Student: The target is a bacterial toxin of the BrnT family, and the binder is a 94-residue minibinder.

Target sequence: MNVLYQLQGVEFEWDVNKAQSNLEKHGVTFEEAAEVFFDPFYQFGDATPMTNISCEQRQFIIGYSLQQRLLLVVYVERTQKNRIISARLATRTERKLYEQA

Starting binder: NEEEEERELLRKIYRLLRNFEEKTDELTEDLKEGRISKKEFKKLYREVWVRFVHRFEEVLENSDIDVEEIAEEVNARTNQYRAMAREALRRYAQ

The two are predicted to dock like this:
């Protein structure tokens, strides 16, 4: 079941079960993950894990939420919205990437 | 009347936007002159940005006026300022 979520004029979507699983596993809601897209200094790139999805390329973004936590968010860019796949606290190495850029 | 209410809303929004622009210009000058580090610049800029976002959302929540066109203009200008901040980091923090 998909959730549609709008923040500051940008649309996000996600699977409700995936969002719940992510919250239980990582302590991060997808609402908070969406906030990362508005960090003026976010960093982004292609997702490192292998993907078996032939039609959609996964990307990542690293940035601060409005709760001031540095997160790594994996998403797929779709026409007119971003589909959030997972979100977690950034590792020490990922924090260095954000700080040095 | 409704025109006066819209004019007051626009005045509030442009005041918030001007404040954001002035504070971020000050931070950019501080970075350029070496008064703050790259890390400090990013931290302080995010604080200014977060405060702007919260206040802008409060203004929109308290209004019945259709603000889509205004929000588009604000987003465009703030996107321009965020791009300028990234350029300043590349230019002055090396």
């Amino acid at each position: 079941m998909n959730v549609l979520y709008q923040l500051q004029g940008v649309e996000f979507e996600w699977d409700v079960n995936k969002a719940q699983s992510n919250l239980e596993k990582h302590g991060v809601t997808f609402e908070e993950a969406a906030e990362v897209f508005f960090d003026p200094f976010y960093q982004f790139g292609d997702a490192t894990p292998m993907t078996n999805i032939s039609c959609e390329q996964r990307q990542f973004i690293i940035g601060y939420s409005l709760q001031q936590r540095l997160l790594l968010v994996v998403y797929v860019e779709r026409t007119q919205k971003n589909r959030i796949i997972s979100a977690r606290l950034a590792t020490r190495t990922e924090r260095k990437l954000y700080e040095q850029a | 009347n409704e025109e006066e209410e819209e004019r007051e809303l626009l005045r509030k929004i442009y005041r918030l936007l001007r404040n954001f622009e002035e504070k971020t210009d000050e931070l950019t000058e501080d970075l350029k002159e070496g008064r703050i580090s790259k890390k400090e610049f990013k931290k302080l800029y995010r604080e200014v940005w977060v405060r702007f976002v919260h206040r802008f959302e409060e203004v929109l929540e308290n209004s019945d006026i259709d603000v889509e066109e205004i929000a588009e203009e604000v987003n465009a200008r703030t996107n321009q300022y965020r791009a300028m901040a990234r350029e300043a980091l590349r230019r002055y923090a090396q």

What is the site like?

Tutor: It spans strands, loops and short helical stretches, mixing polar residues such as Q6, Q8 and E11 with hydrophobic ones such as F38, P40, F41 and L66. All structures and outcomes here are computed, not measured, with each effect judged from a predicted interface.

Student: With the starting design as our reference, what happens to binding with R to W at position 46 and W to F at position 49?

Tutor: It is predicted to deteriorate. Both mutations lie in the binder's second helix, trading a positive charge for a large ring and shrinking another ring. Neither design docks reliably, so contacts cannot explain the drop.

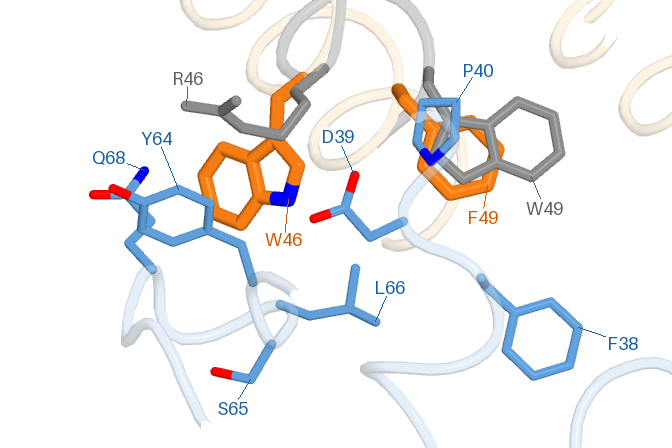
R to W at position 46 and W to F at position 49 near target F38, P40 and Y64, with old side chains gray, new ones orange and target residues blue. In every panel, a dashed line is a polar contact in that particular model; the text follows the consensus of the predictions, so the two can differ.

Student: Should V to A at position 53 bind worse than the reference?

Tutor: No, it should bind about the same. This trims a hydrophobic side chain in the second helix, but the placement stays uncertain and the reference is unchanged.

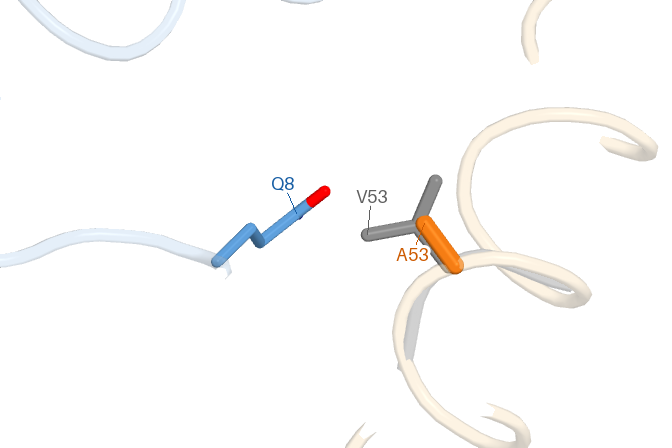
V to A at position 53 near target Q8, with the old binder overlaid on the new pose.

Student: Is the variant with Y to R at position 45 worse?

Tutor: Yes, it is predicted to be worse. An aromatic ring in the second helix becomes a flexible, charged chain, though there is no trustworthy docking to show why that matters.

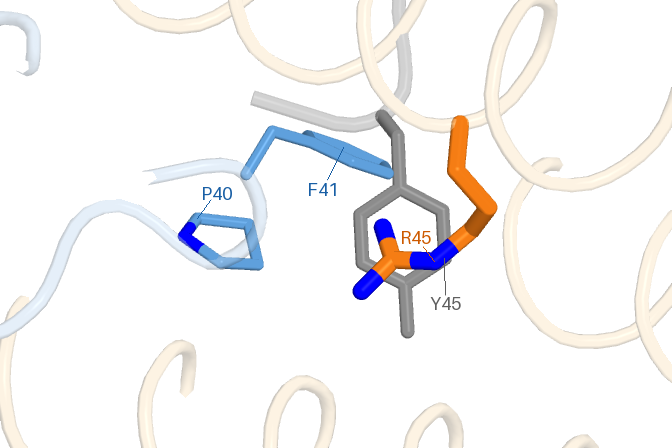
Y to R at position 45 near target P40 and F41.

Student: Do K to E at position 42 and E to W at position 57 damage binding?

Tutor: They do; predicted binding suffers. One reverses a charge in the second helix and the other adds aromatic bulk there. With the placement still unsettled, neither can be singled out.

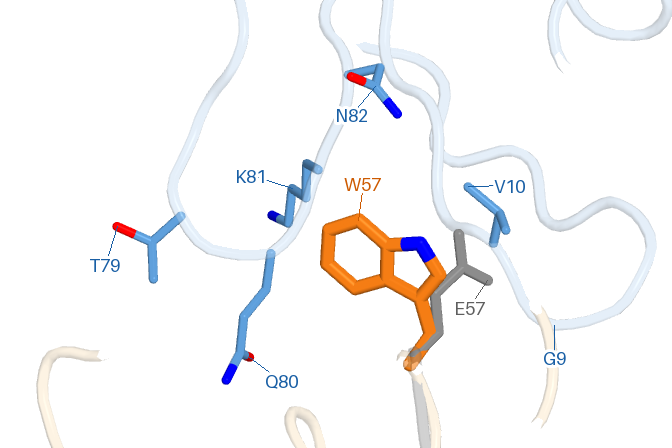
E to W at position 57 near target G9, V10 and K81, with the old binder overlaid on the new pose.

Student: Do L to F at position 31 and F to L at position 56 strengthen binding?

Tutor: No, computed binding stays about the same. These hydrophobic swaps in the first and second helices leave the docking uncertain, so we keep the starting design.

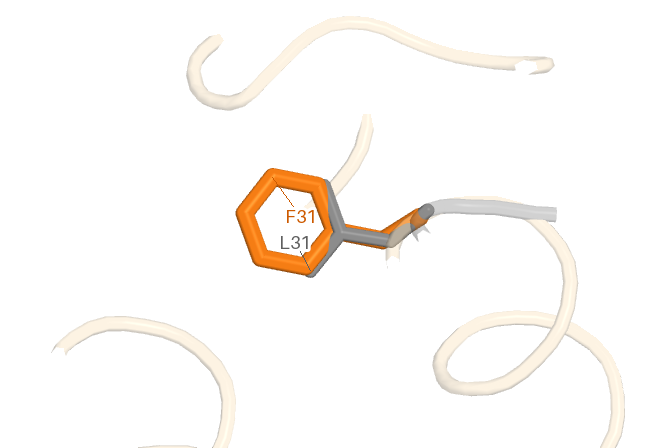
L to F at position 31, with no target residue close enough to draw.

Student: What is the impact of E to F at position 68 and E to K at position 72?

Tutor: Predicted binding strength increases greatly, and this becomes the reference. The binder now takes a well-defined position, with both residues of the third helix at the interface. F68 lies against target Q6, G9 and E11, while K72 rests on G9. Glycine has no side chain, which may let the ring come close, and removing two acids may ease repulsion from E11. The mutations arrive together, so they share the credit.

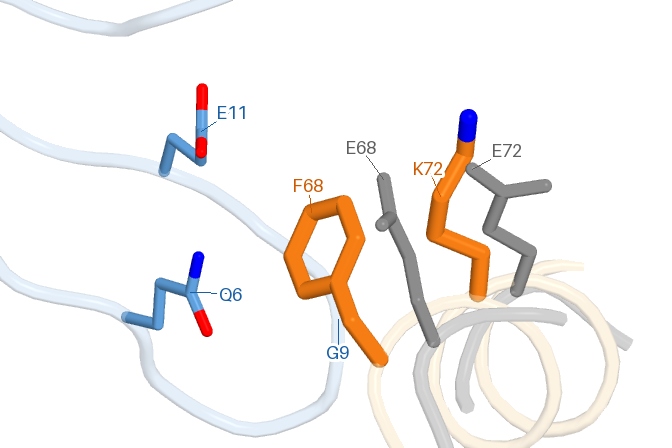
E to F at position 68 and E to K at position 72 beside target Q6, G9 and E11, with the old binder overlaid on the new pose.

Student: What happens with A to L at position 83?

Tutor: Binding probably improves, according to the prediction, and L83 joins the reference. Neither side chain at this third-helix position keeps a consistent contact with the target. Leucine might fill out the binder's own packing, but that is a guess.

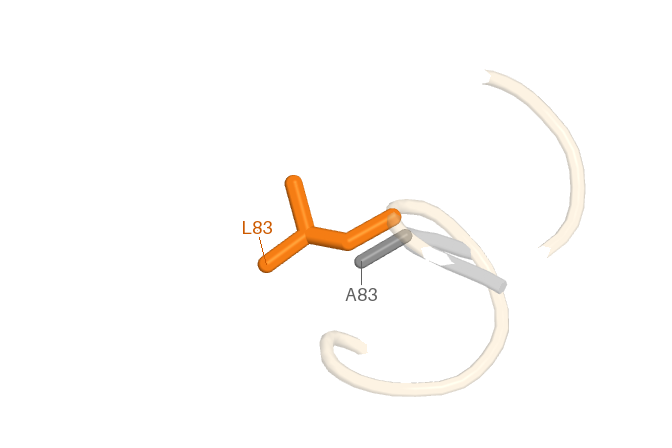
A to L at position 83, with no target residue close enough to draw.

Student: Should V to K at position 53 with F to Y at position 68 bind worse?

Tutor: Yes, it should be far worse than the reference. Binder V53 touches target L66 and makes a backbone hydrogen bond to Q8. K53 keeps that bond and adds another to Q8, but leaves L66 for target F38. Binder Y68 still meets Q6 and G9 but loses E11. A charge among hydrophobic residues could be costly, although either mutation may contribute.

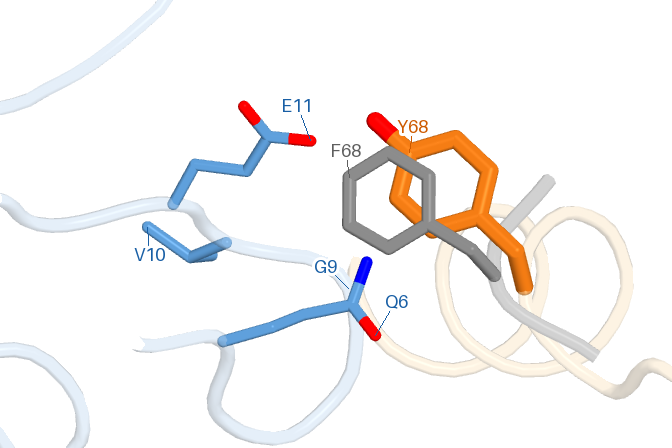
F to Y at position 68 beside target Q6, G9 and E11.

Student: Is the variant with A to Q at position 71 worse?

Tutor: Yes, it is predicted to be much worse. A71, in the binder's third helix, sits against target Q8. Glutamine also reaches G9 and hydrogen-bonds to the Q8 backbone, but binder V53 loses its bond to Q8, F56 leaves Q8 and F68 leaves G9. The longer side chain seems to push its neighbours off the loop.

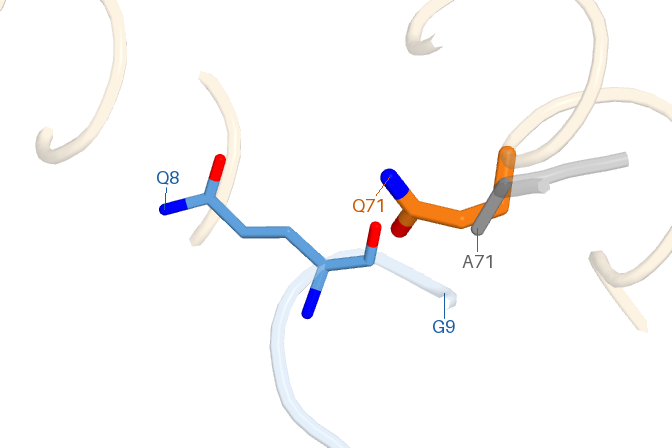
A to Q at position 71 beside target Q8 and G9.

Student: Does F to Y at position 68 alone damage binding?

Tutor: It does; modelled binding suffers. Tyrosine keeps target Q6 and E11 and hydrogen-bonds to E11, while binder F41 gains contact with target F41. However, the ring no longer touches G9. Both tyrosine variants lose part of phenylalanine's footprint, suggesting that the hydroxyl disturbs the fit. The larger drop in the paired variant also points to a cost from K53.

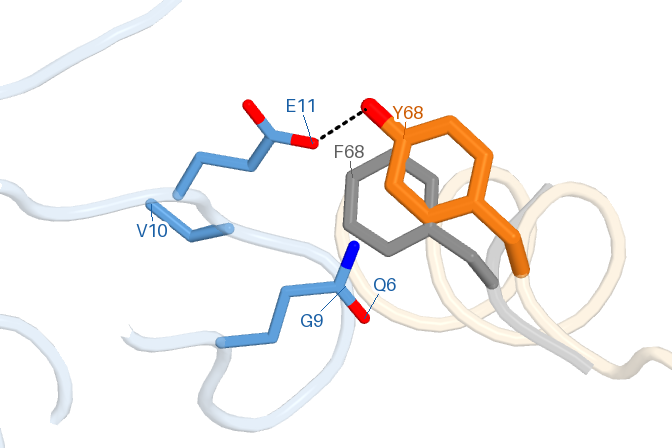
F to Y at position 68 beside target Q6, G9, V10 and E11.

Student: Does A to Y at position 71 strengthen binding?

Tutor: No, predicted binding gets much weaker. Tyrosine covers target Q8 and G9, and binder K42 and N75 gain hydrogen bonds to the backbones of Y98 and Q8, respectively. Yet V53's bond to Q8 and F56's contact with it vanish again, and F68 loses Q6. Two different large residues fare badly here, which suggests a shortage of room.

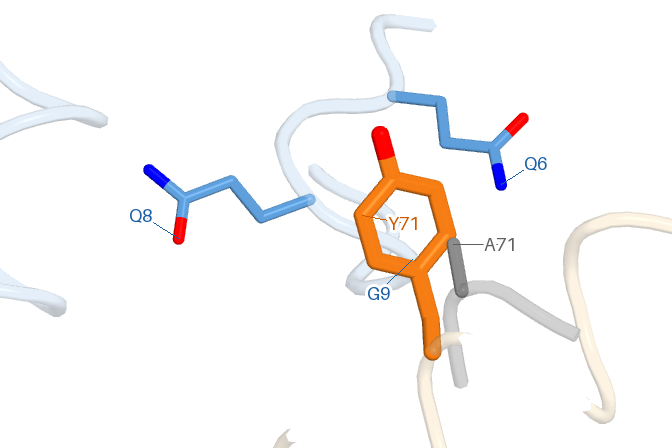
A to Y at position 71 beside target Q6, Q8 and G9.

Student: What is the impact of R to W at position 46 and R to T at position 82?

Tutor: Computed binding strength decreases. Binder R46 lies against target Y64 and hydrogen-bonds to the S65 backbone. Tryptophan spreads over D39, P40, Y64 and S65 but gives up that bond. In the third helix, T82 touches target P40 as arginine does. Further away, V53 loses its bond to Q8, and F56 and A71 lose touch with it. The binder may shift, though we cannot say which mutation is responsible.

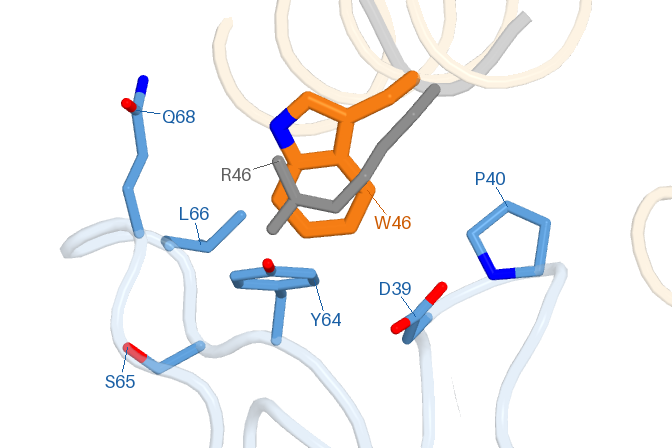
R to W at position 46 beside target D39, P40, Y64 and S65.

Student: What happens with K to M at position 42 and R to W at position 82?

Tutor: Binding is predicted to deteriorate sharply, and the docking becomes unreliable. In the reference, binder K42 lies along target F41 and hydrogen-bonds to the backbones of E99 and A101, which methionine's side chain cannot do. Tryptophan may also be too bulky for R82's place against P40. Either could unseat the binder.

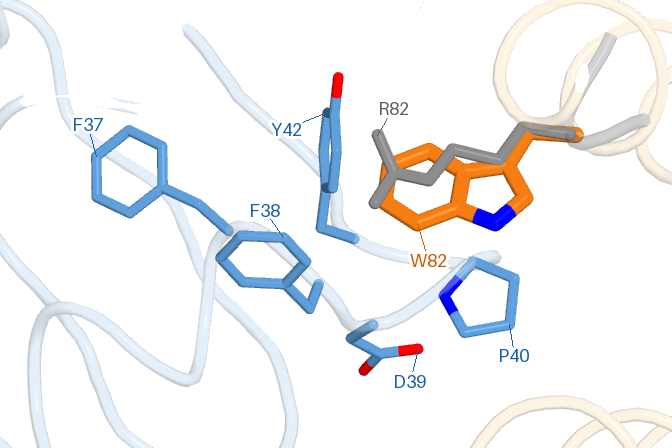
R to W at position 82 near target F38, P40 and Y42, with the variant overlaid on the earlier design's pose.

Student: Should K to Y at position 38 with F to I at position 56 bind worse?

Tutor: Yes, it is expected to be far worse, with no dependable placement. Binder K38 hydrogen-bonds to the backbone of target Q100, and F56 rests against Q8. Changing both may loosen the second helix at two separate parts of the site.

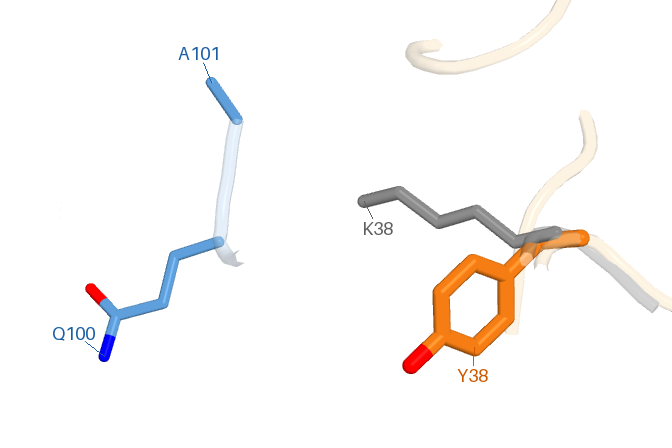
K to Y at position 38 near target Q100 and A101, with the variant overlaid on the earlier design's pose.

Student: Is the variant with L to E at position 89 worse?

Tutor: Yes, far worse in the prediction. L89, late in the third helix, nestles against target F41, whereas glutamate only grazes F41 and A101. Binder F41 gains contact with target F41 and K42 bonds to the Y98 backbone, but V53's bond and F56's contact with Q8 disappear. An acid is probably a poor cover for an aromatic ring, especially near the target's negatively charged C-terminus.

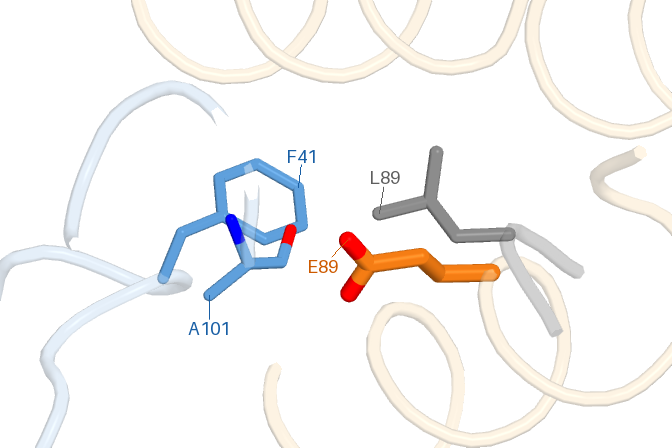
L to E at position 89 beside target F41 and A101.

Student: Do K to P at position 38 and F to V at position 68 damage binding?

Tutor: They do; predicted binding suffers badly. Proline loses the bond to target Q100 and makes no lasting contact. Valine just brushes Q6, abandoning G9 and E11. Binder R46 gains target F41, while V53 loses its bond to Q8. Each mutation strips away contacts, so their shares are unclear.

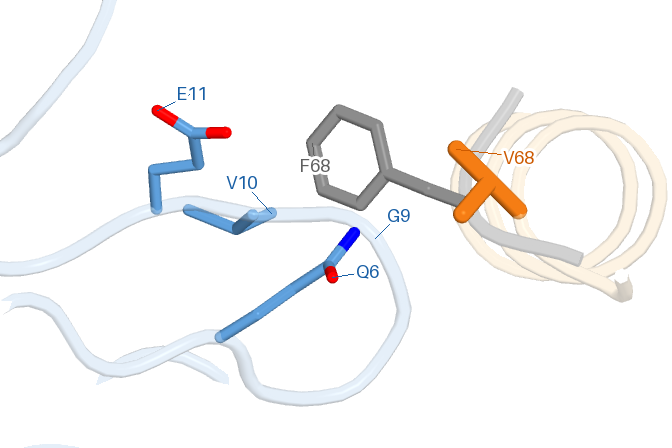
F to V at position 68 near target Q6, G9 and E11.

Student: Does R to K at position 82 strengthen binding?

Tutor: Yes, predicted binding becomes much stronger, and this is the new reference. Lysine keeps the contact with target P40 and adds a hydrogen bond to the F38 backbone, while binder F41 meets target F41. Its compact charged tip may reach a carbonyl that arginine's broad group cannot. V53's bond and F56's contact with Q8 go here too, so their loss cannot by itself explain the earlier declines.

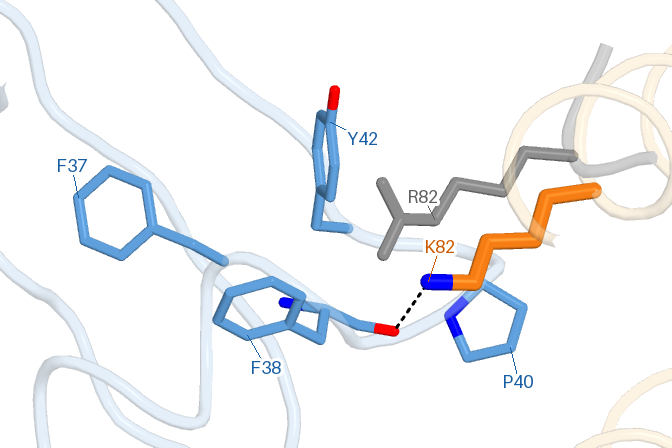
R to K at position 82 beside target F38, P40 and Y42.

Student: Which design is best overall?

Tutor: That one, which carries F68, K72, K82 and L83. It docks in a well-defined way and is predicted to bind far better than the start.

Final binder: NEEEEERELLRKIYRLLRNFEEKTDELTEDLKEGRISKKEFKKLYREVWVRFVHRFEEVLENSDIDVFEIAKEVNARTNQYKLMAREALRRYAQ

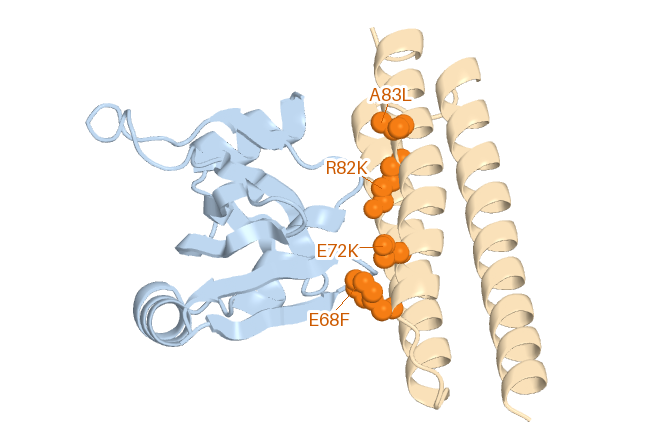
The final complex, with the target pale blue, the binder pale orange and side chains that differ from the start as orange spheres.

Student: So what does this target want from a binder?

Tutor: The predictions favor hydrophobic cover for target F38, P40 and F41, supplied by binder F41, Y45, W49, A85 and L89, with V50 and V53 against L66 and R46 against Y64. Around that patch they favor hydrogen bonds to the target's backbone: K82 and W49 to F38, R86 to P40 and Y42, and K38 and K42 to the C-terminal residues. At the Q6 to E11 turn, they favor phenylalanine at binder position 68, accompanied by K72, and a small residue at 71. Leucine is preferred at 83, without steady target contact.

They disfavor bulk at 71, tyrosine at 68, an acid at 89 and, on the evidence of paired mutations only, a charge at 53 or replacing the lysines at 38 and 42. An extra hydrogen bond seems to help only when the surrounding fit can accommodate it.